Client: An arginine stands out beside the hydrophobic site on my target, a Spy/CpxP family protein refolding chaperone from Prosthecochloris. How does my minibinder meet it?

Target: MMNTRNSRLTGLLLFGWMMLLPLTMLHAGAGSGPAERGAGGPDAGTRMSRVDAREMFDNLDLSTDQVRKLKTHKMNNRRTIIRLRTELDLLKADMFEAALAGEPDMKQIEGISRQIGDVQARMTLERMKSLIYLRSILTDEQKKVMDSHHLMFSTIDGRGRK

Starting minibinder: SSFARILFRLNFTDFDDYGAARAFVDEVAANADRLGLSRREIDLLYIIAWVVYDNPNGDADDAELLRR

Co-folded model of the target and the binder:
């Protein structure tokens, strides 16, 4: 088995993401929301539009302490993400100006492009740190409920293809 | 699995904020049966979106999380 968790694995995950596009392109299949929008679904404004954060946490049996840890993490991370997004927006404005100059300087443009990529990489890292933190505060029982119930195992092996 | 693929999309799409990420999860939830997703998986996606993405306008949902 391949042990390369590096660039090759990243490439495979991106291809997997592209394969998901057809599923999430339910809005692309004959337009977004075919007749479901107006015709047969549960009423408009169904349960999905009513989900709030309290319901999410109650369904997973998160303790008050777990919720407070997540809120503290989110508050601590919020300023970092706002700063990175602001820096990204400023770099995009710099790129637009540099690219539309009367005589664009390609070294300047290349430098801005690298800075944009660096900021985007930092934002991705912060999102992954948050996901890892969330998982780290869950009890083993909470993790098992999520992992077991979804489950490669509960799809019943592929030969049966339910 | 469908959940793993949706989880990657939630985290690797550069949504602007929690509201945009939440809208994506709302679409997933509306199609949960087609996607083979359980209720708990949907709830987890909502929590991940809330934890991972910035909420720049002080969402009322944050206030609701503290209310009992």
């Amino acid at each position: 088995m391949m042990n390369t968790r590096n660039s090759r694995l990243t490439g495979l995950l991106l291809f997997g993401w592209m394969m998901l596009l057809p599923l999430t392109m339910l809005h692309a299949g004959a337009g977004s929301g075919p007749a479901e929008r107006g015709a047969g679904g549960p009423d408009a404004g169904t349960r999905m539009s009513r989900v709030d954060a309290r319901e999410m946490f109650d369904n997973l049996d998160l303790s008050t302490d777990q919720v407070r840890k997540l809120k503290t993490h989110k508050m601590n991370n919020r300023r970092t993400i706002i700063r990175l997004r602001t820096e990204l927006d400023l770099l995009k404005a710099d790129m637009f100006e540099a690219a539309l100059a009367g005589e664009p300087d390609m070294k300047q443009i290349e430098g801005i492009s690298r800075q944009i990529g660096d900021v985007q990489a930092r934002m991705t890292l912060e999102r992954m740190k948050s996901l890892i933190y969330l998982r780290s505060i869950l009890t083993d029982e909470q993790k098992k409920v999520m992992d077991s119930h979804h489950l490669m195992f509960s799809t019943i092996d592929g030969r049966g293809r339910k | 699995s469908s959940f793993a693929r949706i989880l990657f999309r939630l985290n690797f799409t550069d949504f602007d904020d929690y509201g945009a990420a939440r809208a994506f999860v709302d679409e997933v939830a509306a199609n949960a049966d087609r996607l083979g997703l359980s209720r708990r998986e949907i709830d987890l996606l909502y929590i991940i979106a809330w934890v991972v993405y910035d909420n720049p306008n002080g969402d009322a949902d944050d206030a609701e999380l503290l209310r009992r």

Consultant: That is target Arg127, which forms a salt bridge with binder Asp14 while the binder's third helix covers the hydrophobic surface. All structures and outcomes here come from computation, not experiment. Each trial mutates the parent sequence, meaning the best binder so far, and is compared with it.

Client: What about phenylalanine 8 to arginine in helix 1, with aspartate 16 to histidine in the following loop?

Consultant: A large predicted loss. Binder Phe8 has no stable target contact and Asp16 only grazes target Arg85, yet the variant cannot be placed reliably. Those contacts do not explain the result.

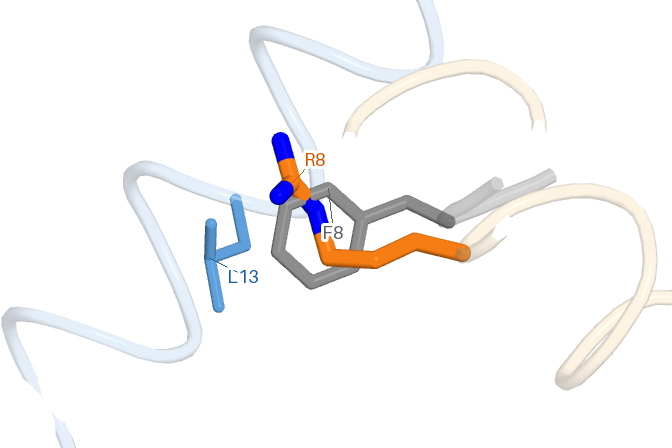
Phenylalanine 8 to arginine near target Leu13, overlaid on the parent pose, with the old side chain gray, the new one orange and target residues blue. Each close-up shows one of several predicted models, with close polar atoms joined by dashes; only those that persist from model to model count as bonds in the text.

Client: And valine 52 to lysine in helix 3, with proline 56 to tyrosine just beyond it?

Consultant: This badly underperforms in silico, leaving no dependable binding mode. Binder Val52 rests against target Arg127, Ser130 and Leu131, while the backbone of binder Pro56 hydrogen-bonds to target Arg78. Lysine beside arginine may be repelled, though replacing proline could also loosen the loop.

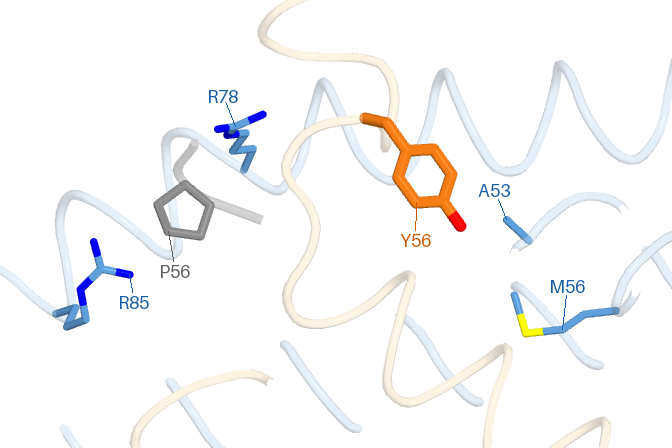
Proline 56 to tyrosine, overlaid on the parent pose, with target Arg78 and Arg85.

Client: How about aspartate 43 to histidine and tryptophan 50 to arginine, both in helix 3?

Consultant: They are predicted to weaken binding greatly. Binder Asp43 hydrogen-bonds to target Asn59, and binder Trp50 lies among target Phe57, Leu70, Lys71 and Lys74. No convincing complex remains, plausibly because arginine replaces a broad aromatic face with positive charge near lysines.

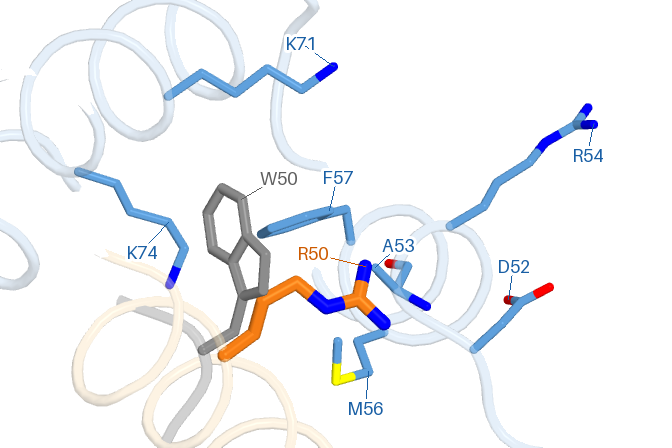
Tryptophan 50 to arginine, overlaid on the parent pose, with target Phe57, Lys71 and Lys74.

Client: What of arginine 9 to isoleucine in helix 1, with tyrosine 53 to aspartate after helix 3?

Consultant: A predicted loss, with the variant's placement uncertain. Binder Arg9 touches target Thr24, while binder Tyr53 leans on target Arg127 and makes a backbone hydrogen bond to target Lys74. Losing the ring may matter, but neither mutation is isolated.

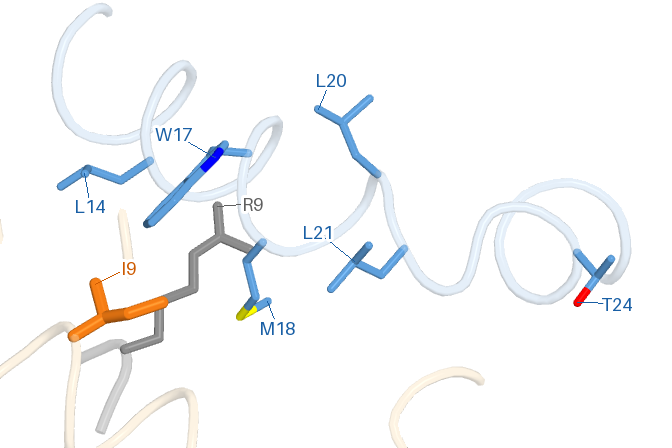
Arginine 9 to isoleucine, with target Trp17, Leu21 and Thr24.

Client: Suppose we combine isoleucine 47 to serine, tryptophan 50 to isoleucine and, in helix 4, leucine 65 to phenylalanine?

Consultant: The predicted loss is large. All three original residues contact target Phe57, and binder Ile47 also reaches target Met56, Leu60 and Leu134. The variant finds no reliable fit, perhaps because smaller side chains at binder positions 47 and 50 leave this oily patch poorly covered.

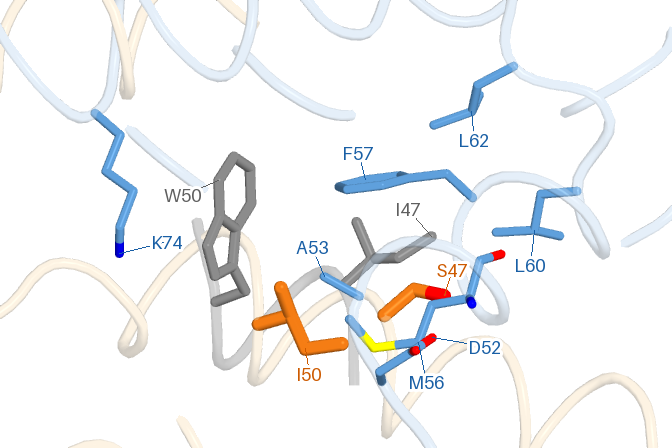
Tryptophan 50 to isoleucine and isoleucine 47 to serine, overlaid on the parent pose, with target Phe57, Leu60 and Lys74.

Client: And tryptophan 50 to glutamate, with the loop mutation aspartate 54 to phenylalanine?

Consultant: That underperforms severely in silico, with no trustworthy complex. Phenylalanine cannot keep the salt bridge from binder Asp54 to target Arg78, and glutamate probably replaces tryptophan's packing poorly. Positive, aliphatic and negative replacements of binder Trp50 all accompany large losses, suggesting its ring matters, although it never changes alone.

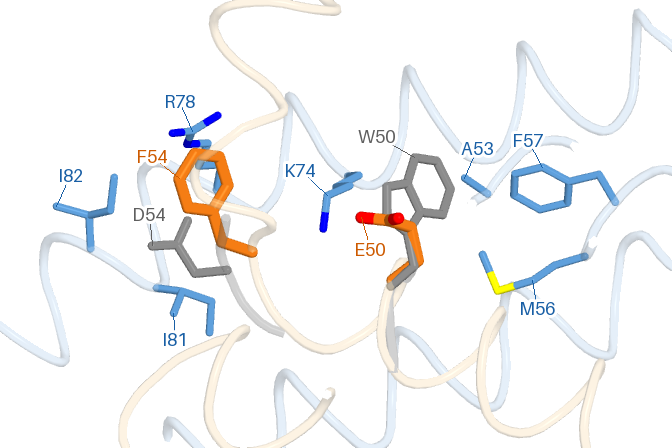
Tryptophan 50 to glutamate and aspartate 54 to phenylalanine, overlaid on the parent pose, with target Phe57, Lys74 and Arg78.

Client: What about arginine 34 to histidine in helix 2 and glutamate 41 to glutamine in helix 3?

Consultant: Predicted binding is essentially unchanged. Neither position steadily touches the target before or after, though the binder shifts and its Leu65 leaves target Phe57. The starting design remains the parent sequence.

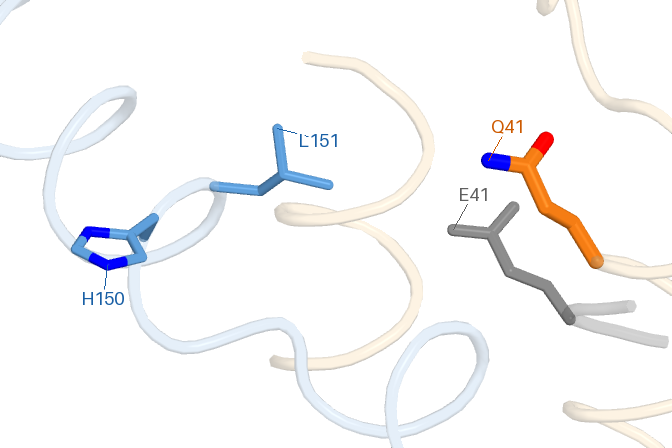
Glutamate 41 to glutamine, with target His150 and Leu151.

Client: How do asparagine 11 to leucine, arginine 39 to lysine and aspartate 43 to serine fare?

Consultant: They outperform the parent sequence in silico, and all three carry forward. In helix 1, binder Leu11 keeps the backbone hydrogen bond to target Arg127 and adds packing against target Met128 and Leu131. In helix 3, binder Lys39 gives up a salt bridge to target Glu55, and binder Ser43 hydrogen-bonds to the backbone of target Met56 in place of Asn59. The added hydrophobic contact may outweigh the lost bridge, but the credit cannot be divided.

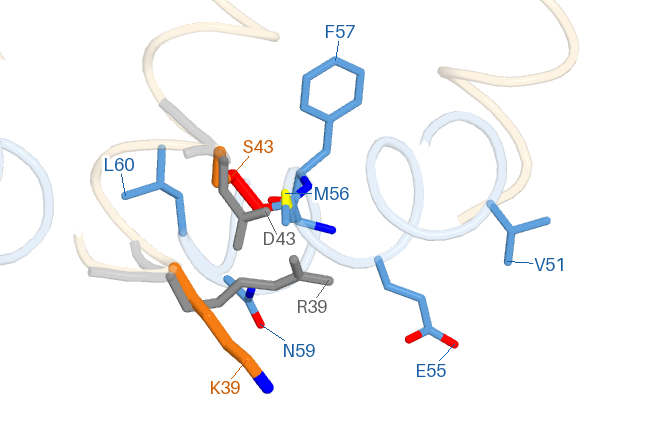
Aspartate 43 to serine and arginine 39 to lysine, with target Glu55, Met56 and Asn59.

Client: And glutamate 27 to leucine in helix 2, with tyrosine 53 to histidine?

Consultant: No appreciable predicted change, so neither stays. Binder Leu27 only brushes target Leu26, binder His53 makes faint contact with target Lys74 and Arg127, and binder Asp14 loses its salt bridge. The tyrosine therefore seems replaceable, at least by another ring.

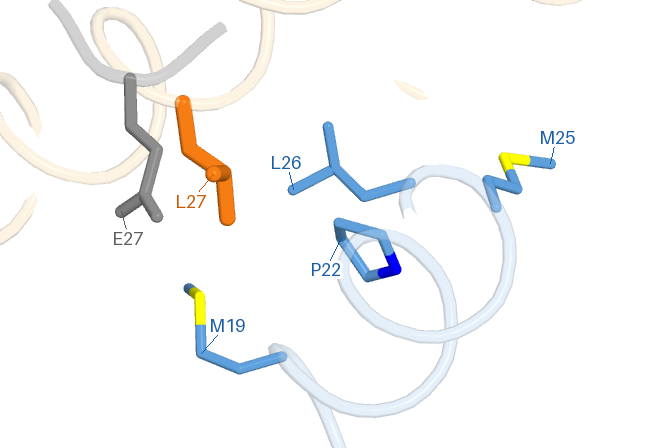
Glutamate 27 to leucine, with target Met25 and Leu26.

Client: What about glutamate 41 to glutamine, isoleucine 47 to leucine and valine 52 to threonine?

Consultant: This trial roughly ties in silico, and the parent sequence stands. Binder position 41, which now reaches the target, trades a hydrogen bond with target His149 for contact with Val145. Binder Leu47 keeps isoleucine's partners and adds target Leu70, while binder Thr52 keeps valine's. Both probably fit because they preserve size.

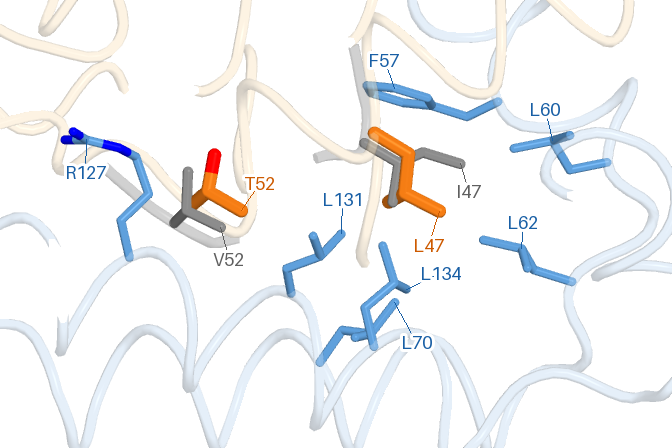
Isoleucine 47 to leucine and valine 52 to threonine, with target Phe57, Leu70, Arg127 and Leu131.

Client: Consider isoleucine 48 to glutamine and valine 51 to methionine in helix 3, plus glutamate 64 to lysine in helix 4.

Consultant: These are predicted to weaken binding sharply. Binder Ile48 covers target Leu131, binder Val51 meets target Leu70 and Ser130, and binder Glu64 skims target Arg50. The variant has no well-defined placement, so added polarity at 48 and crowding at 51 are only possible causes.

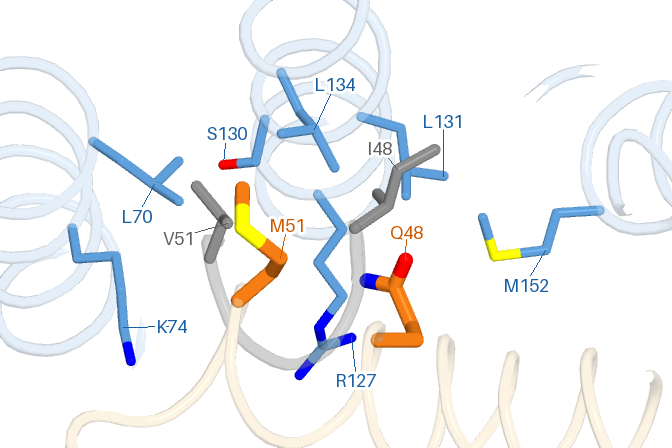
Valine 51 to methionine and isoleucine 48 to glutamine, with target Leu70, Ser130 and Leu131.

Client: What happens with leucine 44 to lysine in helix 3 and leucine 66 to isoleucine in helix 4?

Consultant: The pair underperforms in silico. Binder Lys44 retains contact with target Leu60, Val145 and Met146, even adding a hydrogen bond to the Val145 backbone. Binder Ile66 still meets target Val67 and Lys71. Placing a charge among nonpolar residues may cost more than the new bond repays.

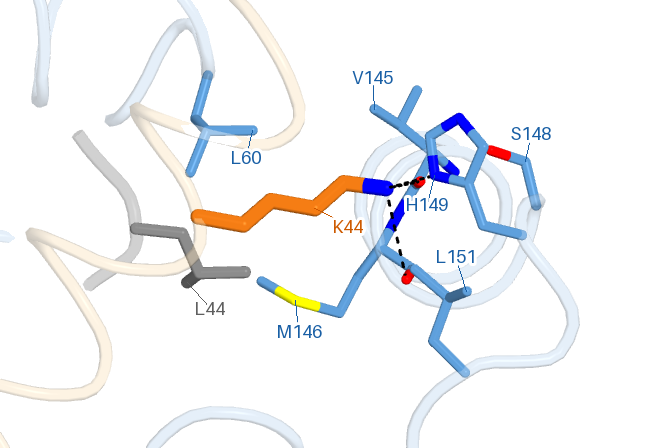
Leucine 44 to lysine, with target Leu60, Val145 and Met146.

Client: And phenylalanine 12 to leucine in helix 1, with aspartate 16 to lysine?

Consultant: A predicted gain, so both join the parent sequence. Binder Phe12 sits against target Thr124 and Met128, whereas leucine only grazes Thr124 and Arg127. Binder Lys16 forfeits aspartate's salt bridge and backbone hydrogen bond to target Arg85, and binder Asp14 parts from target Arg127. The pose shifts, but these thinner contacts do not explain the gain.

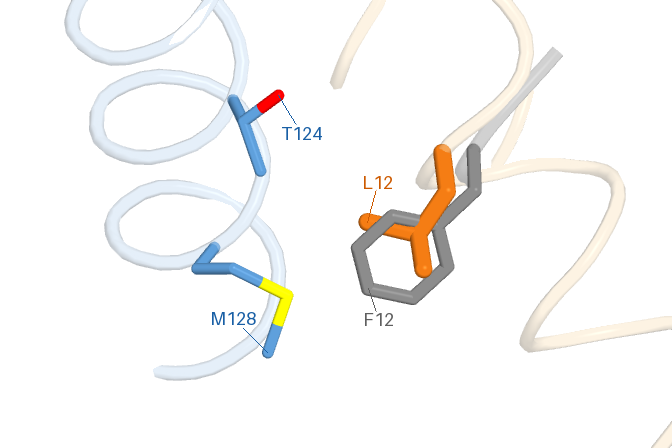
Phenylalanine 12 to leucine, with target Thr124 and Met128.

Client: How about leucine 7 to methionine in helix 1, with leucine 44 to methionine?

Consultant: They are predicted to strengthen binding, and both are kept. Binder Met7 reaches target Leu131, where leucine has no lasting contact. Binder Met44 keeps target Val145 and Met146 and adds Leu60 and Leu138. Long, flexible, nonpolar side chains seem to suit these surfaces. The binder also shifts, restoring its Asp14 bridge to target Arg127 while leaving target His149, so no single contact earns the credit.

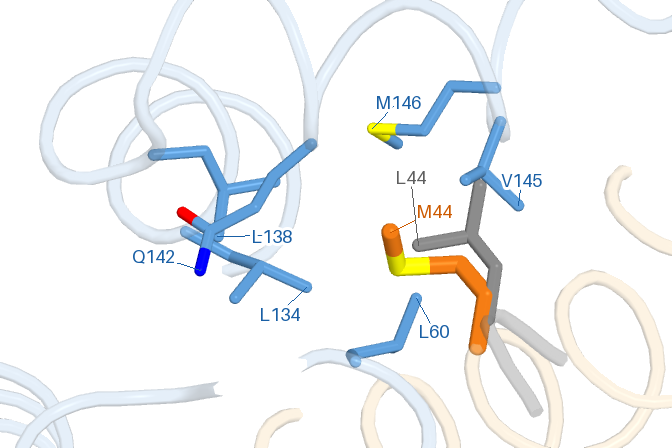
Leucine 44 to methionine, with target Leu60, Leu138, Val145 and Met146.

Client: What of phenylalanine 8 to glutamine, with aspartate 61 to phenylalanine in helix 4?

Consultant: Predicted binding stays level, and neither carries forward. Binder position 8 loses a glancing contact with target Met128. Binder Phe61, unlike aspartate, settles against target Ala53, Met56 and Phe57. However, binder Trp50 leaves target Phe57, binder Arg40 leaves target Leu60, and binder Asp59 loses its bridge to target Arg78, which may cancel the benefit.

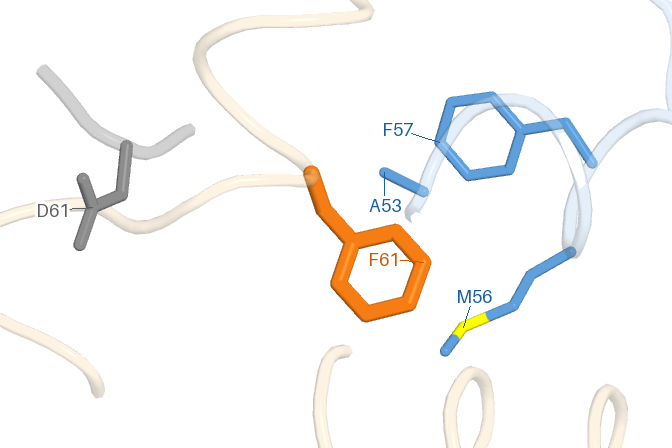
Aspartate 61 to phenylalanine, with the old binder overlaid on the new pose beside target Ala53, Met56 and Phe57.

Client: And alanine 29 to threonine in helix 2, leucine 37 to arginine in the following loop, and terminal arginine 68 to lysine?

Consultant: A large predicted loss. Binder positions 29 and 37 make no steady target contact either way. Binder Lys68 stays near the like-charged target Arg54 and adds a backbone hydrogen bond to target Lys71. Elsewhere, binder Leu11 loses its bond to target Arg127, and binder Ile47 and Val51 slip off target Leu62 and Leu70, respectively. The mutations may disturb the binder's own packing.

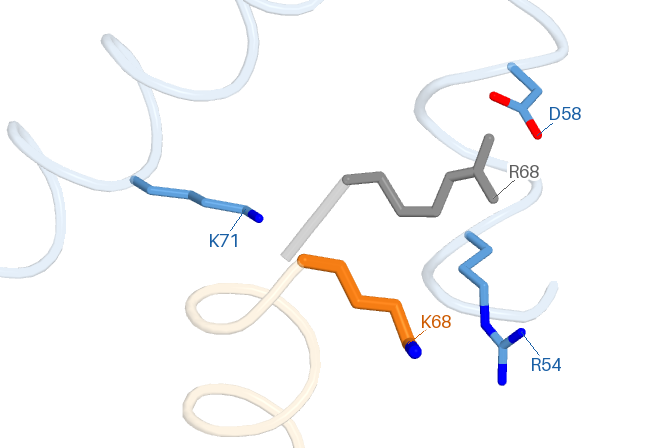
Arginine 68 to lysine, with target Arg54, Asp58 and Lys71.

Client: Which design is best overall?

Consultant: The binder carrying Met7, Leu11, Leu12, Lys16, Lys39, Ser43 and Met44. It far outperforms the start in silico, with a confidently predicted interface.

Its sequence: SSFARIMFRLLLTDFKDYGAARAFVDEVAANADRLGLSKREISMLYIIAWVVYDNPNGDADDAELLRR

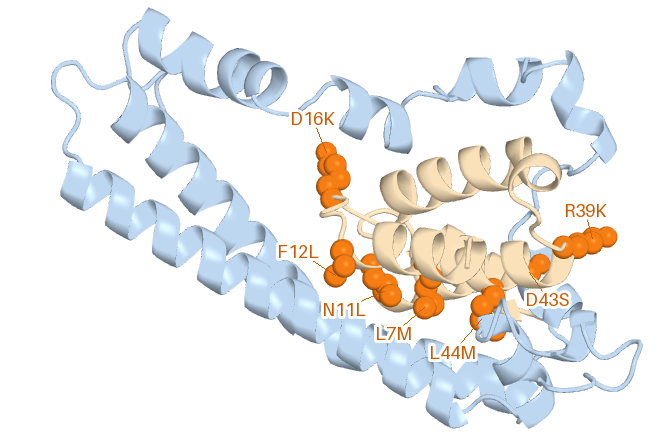
The final complex, with the target pale blue, the binder pale orange and side chains that differ from the start as orange spheres.

Client: What does this target want from a binder?

Consultant: The predictions favor a hydrophobic face on helix 3. That means tryptophan at binder position 50 against target Phe57 and Leu70, isoleucine or leucine at 47, branched nonpolar residues at 48 and 51, and valine or threonine at 52. They also favor, in combination with other mutations, binder Met44 reaching target Leu138, binder Met7 and Leu11 covering target Leu131, and a small polar residue at binder position 43. Around the edge, binder Asp14 pairs with target Arg85 and Arg127, and binder Asp54 and Asp59 with target Arg78.

They disfavor replacing binder Trp50, putting lysine at 44 or 52, or making 47 or 48 polar, and they suggest caution even away from the interface. Since every trial combines mutations, each preference remains an inference.